# A nanobody against a protein-(glutamine-N5) methyltransferase

The starting design is a nanobody (VHH) modelled against a protein-(glutamine-N5) methyltransferase from an unclassified Bifidobacterium, possibly a single domain of that enzyme.

Target: MSEIVTMKLGSRKTVRHEELPDGGYREFVGWQGGMSPKEVWQAGNSWWKLEPDRAVRCDLAVTLNPGNVVVCVAKIRGLIKREDMRMGFIGEPVESKYDA

Starting nanobody: QVQLVESGGGLVQAGDSLRLSCAASGRTDSIVVLGWFRQAPGKERERVASIFLGIDLTDYADSVKGRFTISRDNAKRTLYLQMNTLKPEDTAVYYCAALDPNNRFYWGQGTQVTVSS

Backbone model:
């Protein structure tokens, strides 16, 4: 319960009302400058192919932009497995600066 | 590849201080997180402290907050862990770790820290 996972965002892309692990929805994924910490977390917190044994051990998530710059660090509180075996994280960003 | 070599471990008494060092070499320009982990006998490895490169953020396990300080010297490519007010519960092998953008950890071989009562 003390490992770290990286989640690398691609370019901004619209998705159609995609369900999040907490039952909410998102309308886009990917990175765009000027995003708030909450927007970064929502864009990157879910539907990754991850090894289950490692995923359950992670309590921090690090979100990277396409240039491999850290743009969000979040505490993980939960893990949801989707039907297609992709993983989503429930958590919240810690306070940090995002001016890369 | 990233290579990490820890040093500075040893036997100390409770209440003492100790400073661990981790020399990094190889392709370190892509690393996004540096940290210290520890593993006591019969227990799982646990994260002790982390630095998130590119932002001014550090994180600590609750059990070491206020006693341990992680820092680094970019010029020397060295990561440090200052451990103050050591307790017997801090006895473990301490590992330096680096995390790349593709979820790959690189580990040192570890340095033993033993804290006697």

Numbering is sequential along each chain. All structures here are computed, and every statement about binding comes from a predicted interface score, not from a measurement.

The binder's CDR3 lies along the target strand carrying I4, V5 and T6, and reaches R54 in a helix. CDR1 and CDR2 cover a hydrophobic patch formed by target L60, V62, L64, V70 and V73. In the framework, the binder's R47 hydrogen-bonds to target S2 and forms a salt bridge with target D59.

## The CDR3 loop and the CDR2 face

Problem: Binder P101, in CDR3, rests against target N68 and makes a backbone hydrogen bond to target T6. What does P101S do?

Solution: The edit is predicted to be tolerated, and the starting design stays. Serine keeps the N68 contact but loses the bond to T6, while binder N103 gains a hydrogen bond to target R54. These changes may offset each other.

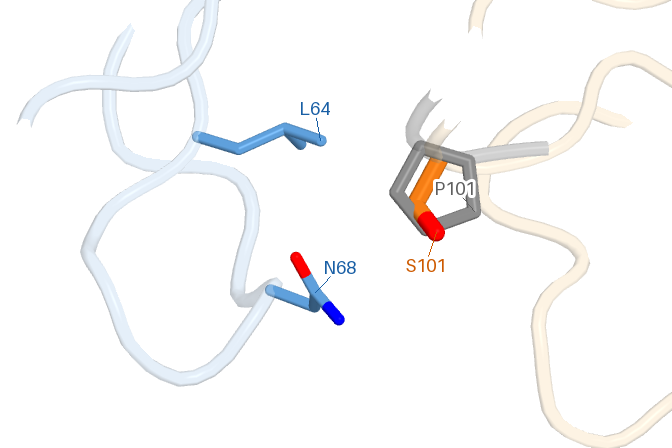
P101S beside target L64 and N68, with the old side chain gray, the new one orange and target residues blue. Dashes in these pictures mark polar contacts in a single prediction; a bond that most other predictions lack is treated as absent in the text.

Problem: Binder F52, in CDR2, sits on target V62 and V73. How does the larger aromatic ring of F52W fare?

Solution: This variant scores far below the starting design and is dropped. It cannot be placed on the target with confidence, so there are no new contacts to interpret. The indole may be too bulky for this patch.

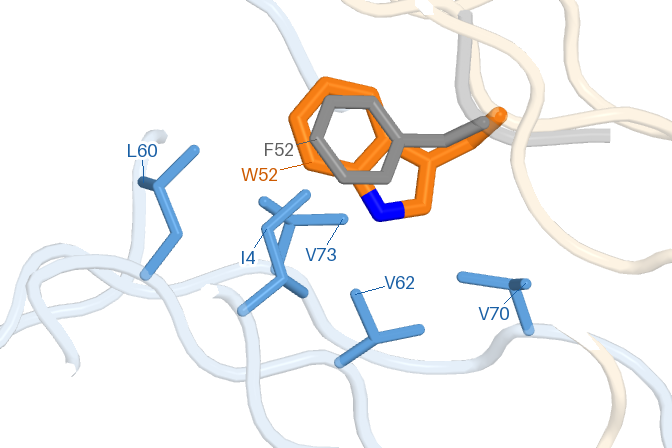
F52W with target I4, L60, V62, V70 and V73.

Problem: P101G removes the proline ring that lies against target N68. What follows?

Solution: Predicted affinity is about unchanged, and proline stays. Glycine only grazes target T6, L64 and N68, which suggests that the ring's packing and rigidity contribute little.

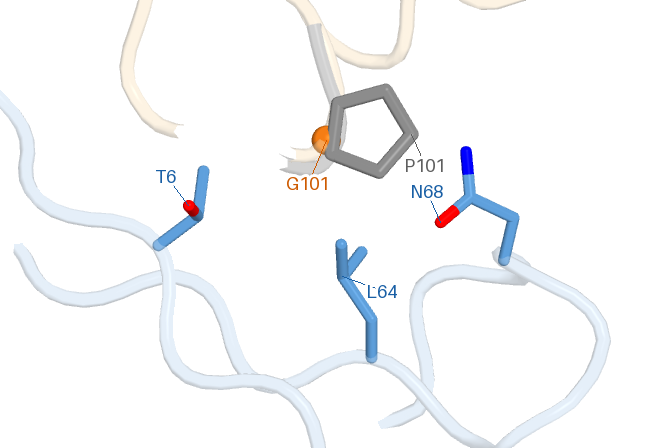
P101G with target T6, L64 and N68.

Problem: The binder's own D59, in CDR2, leans on target L60. What happens when D59N removes its charge?

Solution: The variant scores level with the starting design and is not kept. Asparagine makes only faint contact with L60, so neither the charge nor that packing seems important.

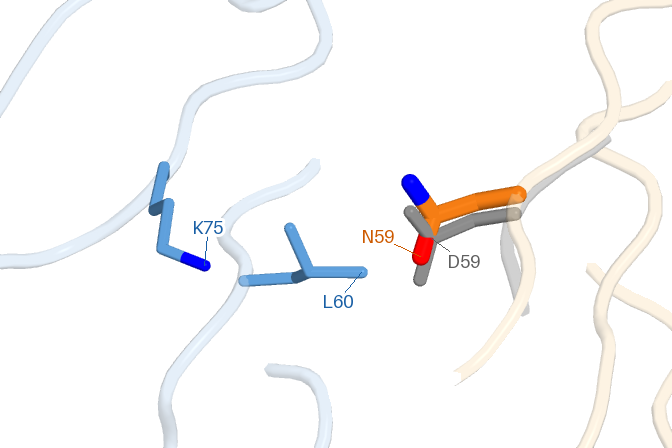
Binder D59N with target L60 and K75.

Problem: Binder D100, in CDR3, just brushes target T6. Does the uncharged, branched side chain of D100T make a difference?

Solution: Predicted binding is about the same, and aspartate remains. Threonine's contact with T6 is equally faint, probably because this side chain lies mostly outside the interface.

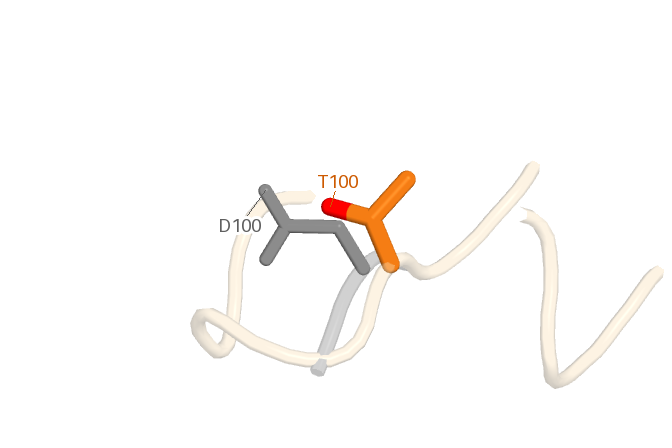
D100T, with no target residue near enough to be drawn.

Problem: D59V puts a hydrophobic side chain where the binder's aspartate meets target L60. What is the effect?

Solution: The edit is predicted to be tolerated, without displacing the starting design. Valine hardly reaches L60, so its hydrophobic surface apparently finds little to bury against.

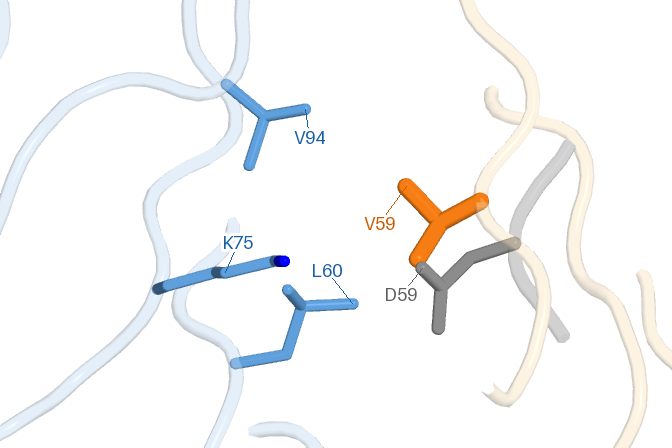
Binder D59V with target L60, K75 and V94.

## The target's first strand and the valine patch

Problem: Binder F105, in CDR3, lies against target R54. What comes of adding a hydroxyl with F105Y?

Solution: Predicted affinity increases, and this variant becomes the best design so far. Tyrosine keeps the R54 contact, adds packing against target E3 and hydrogen-bonds to the backbone of target I4. The hydroxyl probably helps by pairing with an exposed backbone group on the strand.

Nearby, binder F37 now contacts E3, R47 bonds to the E3 backbone, and the D100 backbone bonds to T6. Binder N103 gives up its packing and one hydrogen bond with T6.

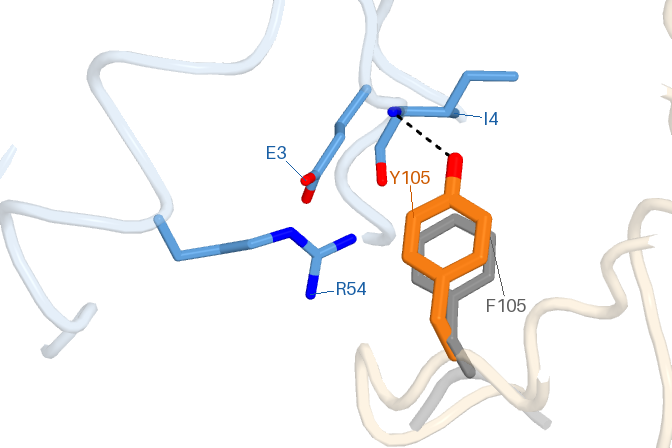
F105Y with target E3, I4 and R54.

Problem: In the design carrying Y105, binder F52 touches target I4, V62 and V73. What does the smaller side chain of F52V do?

Solution: The variant is predicted to bind better, so V52 is carried forward with Y105. Valine leaves I4 but contacts V62, V70 and V73. Binder V32 and V33, in CDR1, gain contacts with target T6 and I4 respectively, while binder F37, R47 and I55 lose their packing on E3, L60 and V70. Together with the tryptophan result, this suggests that space is limited and a compact side chain lets the surfaces settle together.

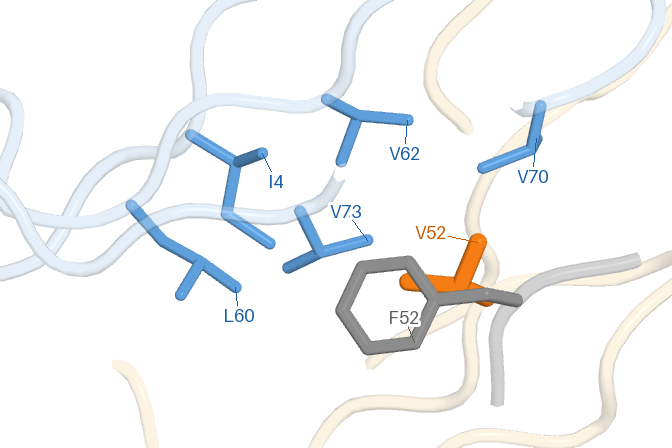
F52V with target I4, L60, V62, V70 and V73.

## Between the strand and the helix

Problem: Binder N103, in CDR3, touches target V5 and hydrogen-bonds to T6 and R54 through both backbone and side chain. How does N103W compare?

Solution: It is superior by the score, and W103 joins V52 and Y105 in the best design so far. The backbone bonds to T6 and R54 persist. The side chain now packs against target V5, L50, R54, A55 and C58, and the residue hydrogen-bonds to E3 and the I4 backbone.

The indole probably fills a largely hydrophobic pocket that asparagine leaves open. That appears to outweigh the loss of asparagine's side-chain bonds, the new CDR1 contacts and binder R47's backbone bond to target S2.

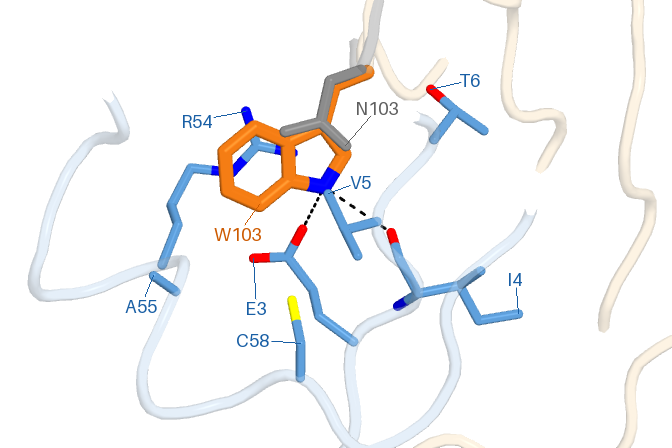
N103W with target E3, I4, V5, T6, R54, A55 and C58.

Problem: Binder W103 spans the space from target V5 to L50, A55 and C58. What happens with the smaller ring of W103H?

Solution: Predicted affinity decreases, so tryptophan stays. Histidine retains hydrogen bonds to I4, T6 and R54, and packs on V5 and R54. It misses L50, A55 and C58, however, and the bond to E3 disappears, as does binder Y105's contact with E3. With so much hydrogen bonding preserved, incomplete filling of the pocket is the likely cause.

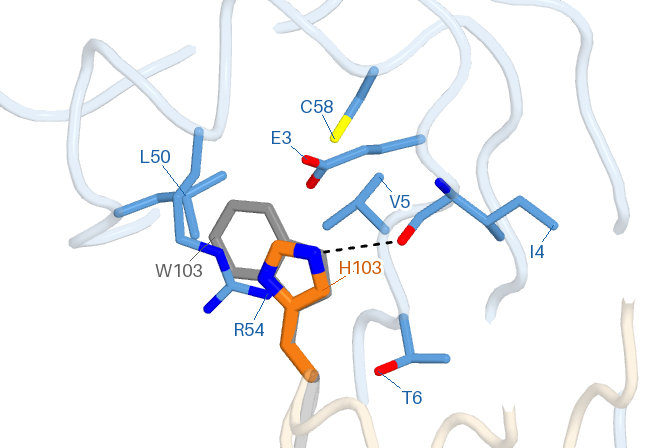
W103H with target E3, I4, V5, T6, L50, R54 and C58.

## Along CDR2 and CDR3

Problem: In the best design so far, binder D59 only skims target K75. What does the longer, neutral side chain of D59Q change?

Solution: The two designs score about equally, and aspartate is retained. Glutamine reaches target L60, and binder R47 regains its backbone bond to S2. Binder P101 loses contact with L64, and W103 and Y105 both let go of E3, which suggests that those E3 contacts are dispensable.

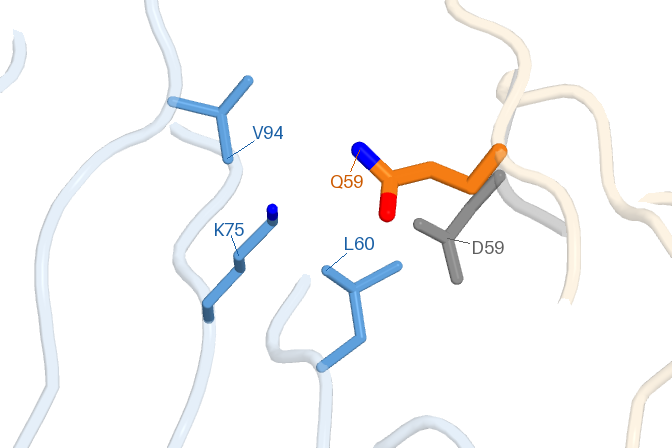
Binder D59Q with target L60, K75 and V94.

Problem: Binder L53, in CDR2, has only a glancing contact with target V70. Does moving the branch point with L53I matter?

Solution: The edit is predicted to be tolerated but is not adopted. Isoleucine is just as marginal at V70, so its shape probably has little to act on. The return of binder R47's backbone bond to S2 brings no evident benefit.

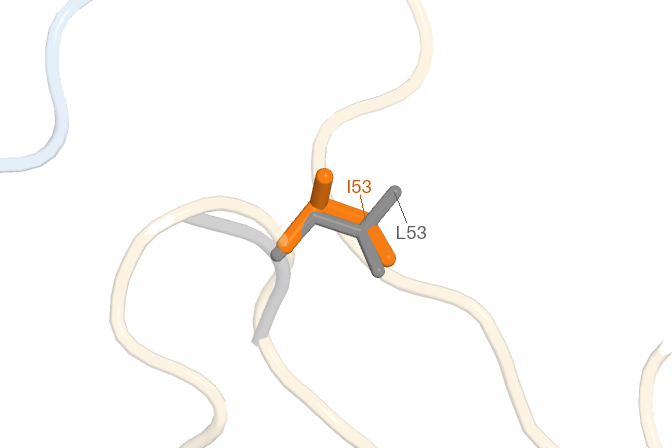
L53I, with no target residue within drawing range.

Problem: W103K puts a long, positively charged chain in place of the binder's indole, which lies against target V5, L50, R54, A55 and C58. What is the result?

Solution: The edit is predicted to be damaging, and W103 remains. Lysine keeps the backbone bonds to T6 and R54 and bonds to the T6 backbone, but packs only against V5. Binder L57, P101 and Y105 lose contact with target V94, L64 and E3, although V33 regains I4. A thin chain probably leaves the pocket underfilled, as histidine does, and its charge may sit poorly near R54.

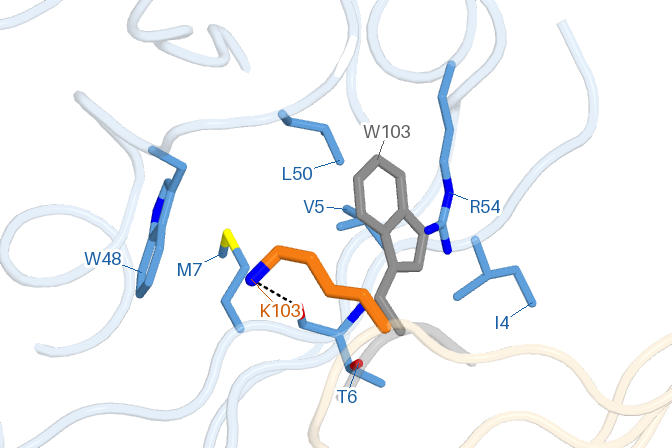
W103K with target I4, V5, T6, M7, W48, L50 and R54.

Problem: Binder P101 now contacts target L64 as well as N68, with its backbone bonded to T6. How does P101L fare?

Solution: Predicted affinity holds steady, so proline stays. Leucine keeps both packing contacts, while the bond to T6 is lost along with the E3 contacts of binder W103 and Y105. As with serine and glycine, the position appears undemanding.

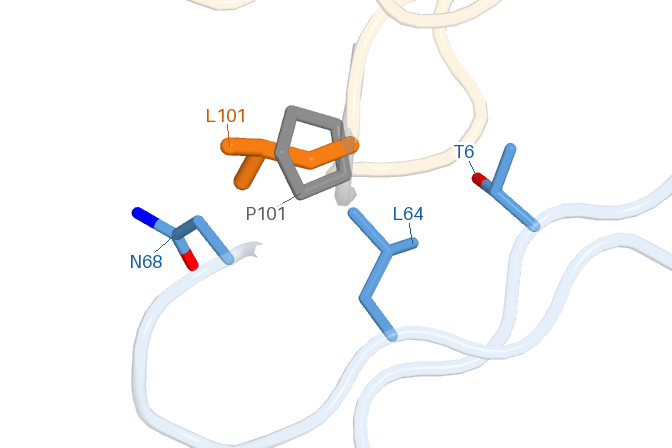
P101L with target T6, L64 and N68.

Problem: Binder D59 lies at the fringe of target K75. What does D59N do now that V52, W103 and Y105 are present?

Solution: It scores on a par with the best design so far, which is kept. Asparagine rests on target L60, and binder W103 loses its hydrogen bond to E3. In both backgrounds, the charge at binder position 59 seems to matter little.

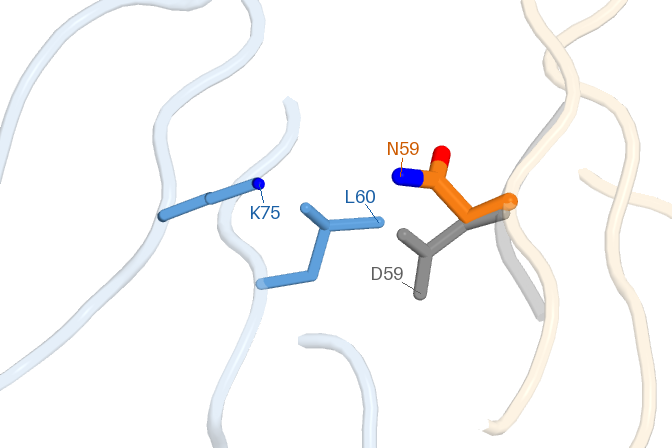
Binder D59N with target L60 and K75.

Problem: L53M gives the binder a flexible, unbranched side chain where leucine just grazes target V70. What is the outcome?

Solution: The variant is predicted to bind about as well, and leucine is retained. Methionine also stays at the margin of V70, which probably explains the indifference. Binder V32 regains target T6 and R47 its backbone bond to S2, without a clear payoff.

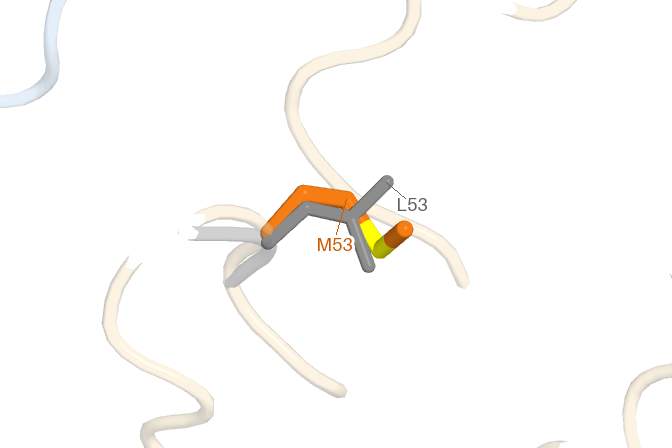
L53M, with no target residue close enough to show.

## What this target wants from a binder

The best design overall carries F52V, N103W and F105Y. It scores far above the starting design, and its interface is predicted with confidence.

Final nanobody: QVQLVESGGGLVQAGDSLRLSCAASGRTDSIVVLGWFRQAPGKERERVASIVLGIDLTDYADSVKGRFTISRDNAKRTLYLQMNTLKPEDTAVYYCAALDPNWRYYWGQGTQVTVSS

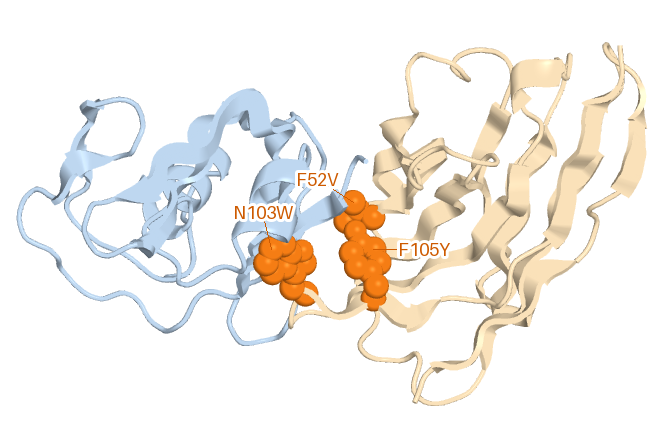
The whole final complex, with the target pale blue, the binder pale orange and the side chains that differ from the start as orange spheres.

The predictions favor a CDR3 that follows the target's first strand, with backbone hydrogen bonds to T6. Binder position 103 does best with tryptophan, a broad ring that fills the pocket lined by target V5, L50, R54, A55 and C58. At binder position 105, tyrosine is preferred to phenylalanine, probably for its bond to the I4 backbone. At binder position 52, a compact hydrophobic valine suits target V62, V70 and V73.

Binder R47 against target S2, E3, I4 and D59, L57 against V73 and V94, and L99 against I4 and T6 also form part of the modelled interface, though no edit tests them. Binder positions 53, 59, 100 and 101 accept every substitution tried, with no clear gain.

The predictions argue against tryptophan at binder position 52, and against asparagine, histidine or lysine at 103, where hydrogen bonds do not appear to make up for an underfilled pocket.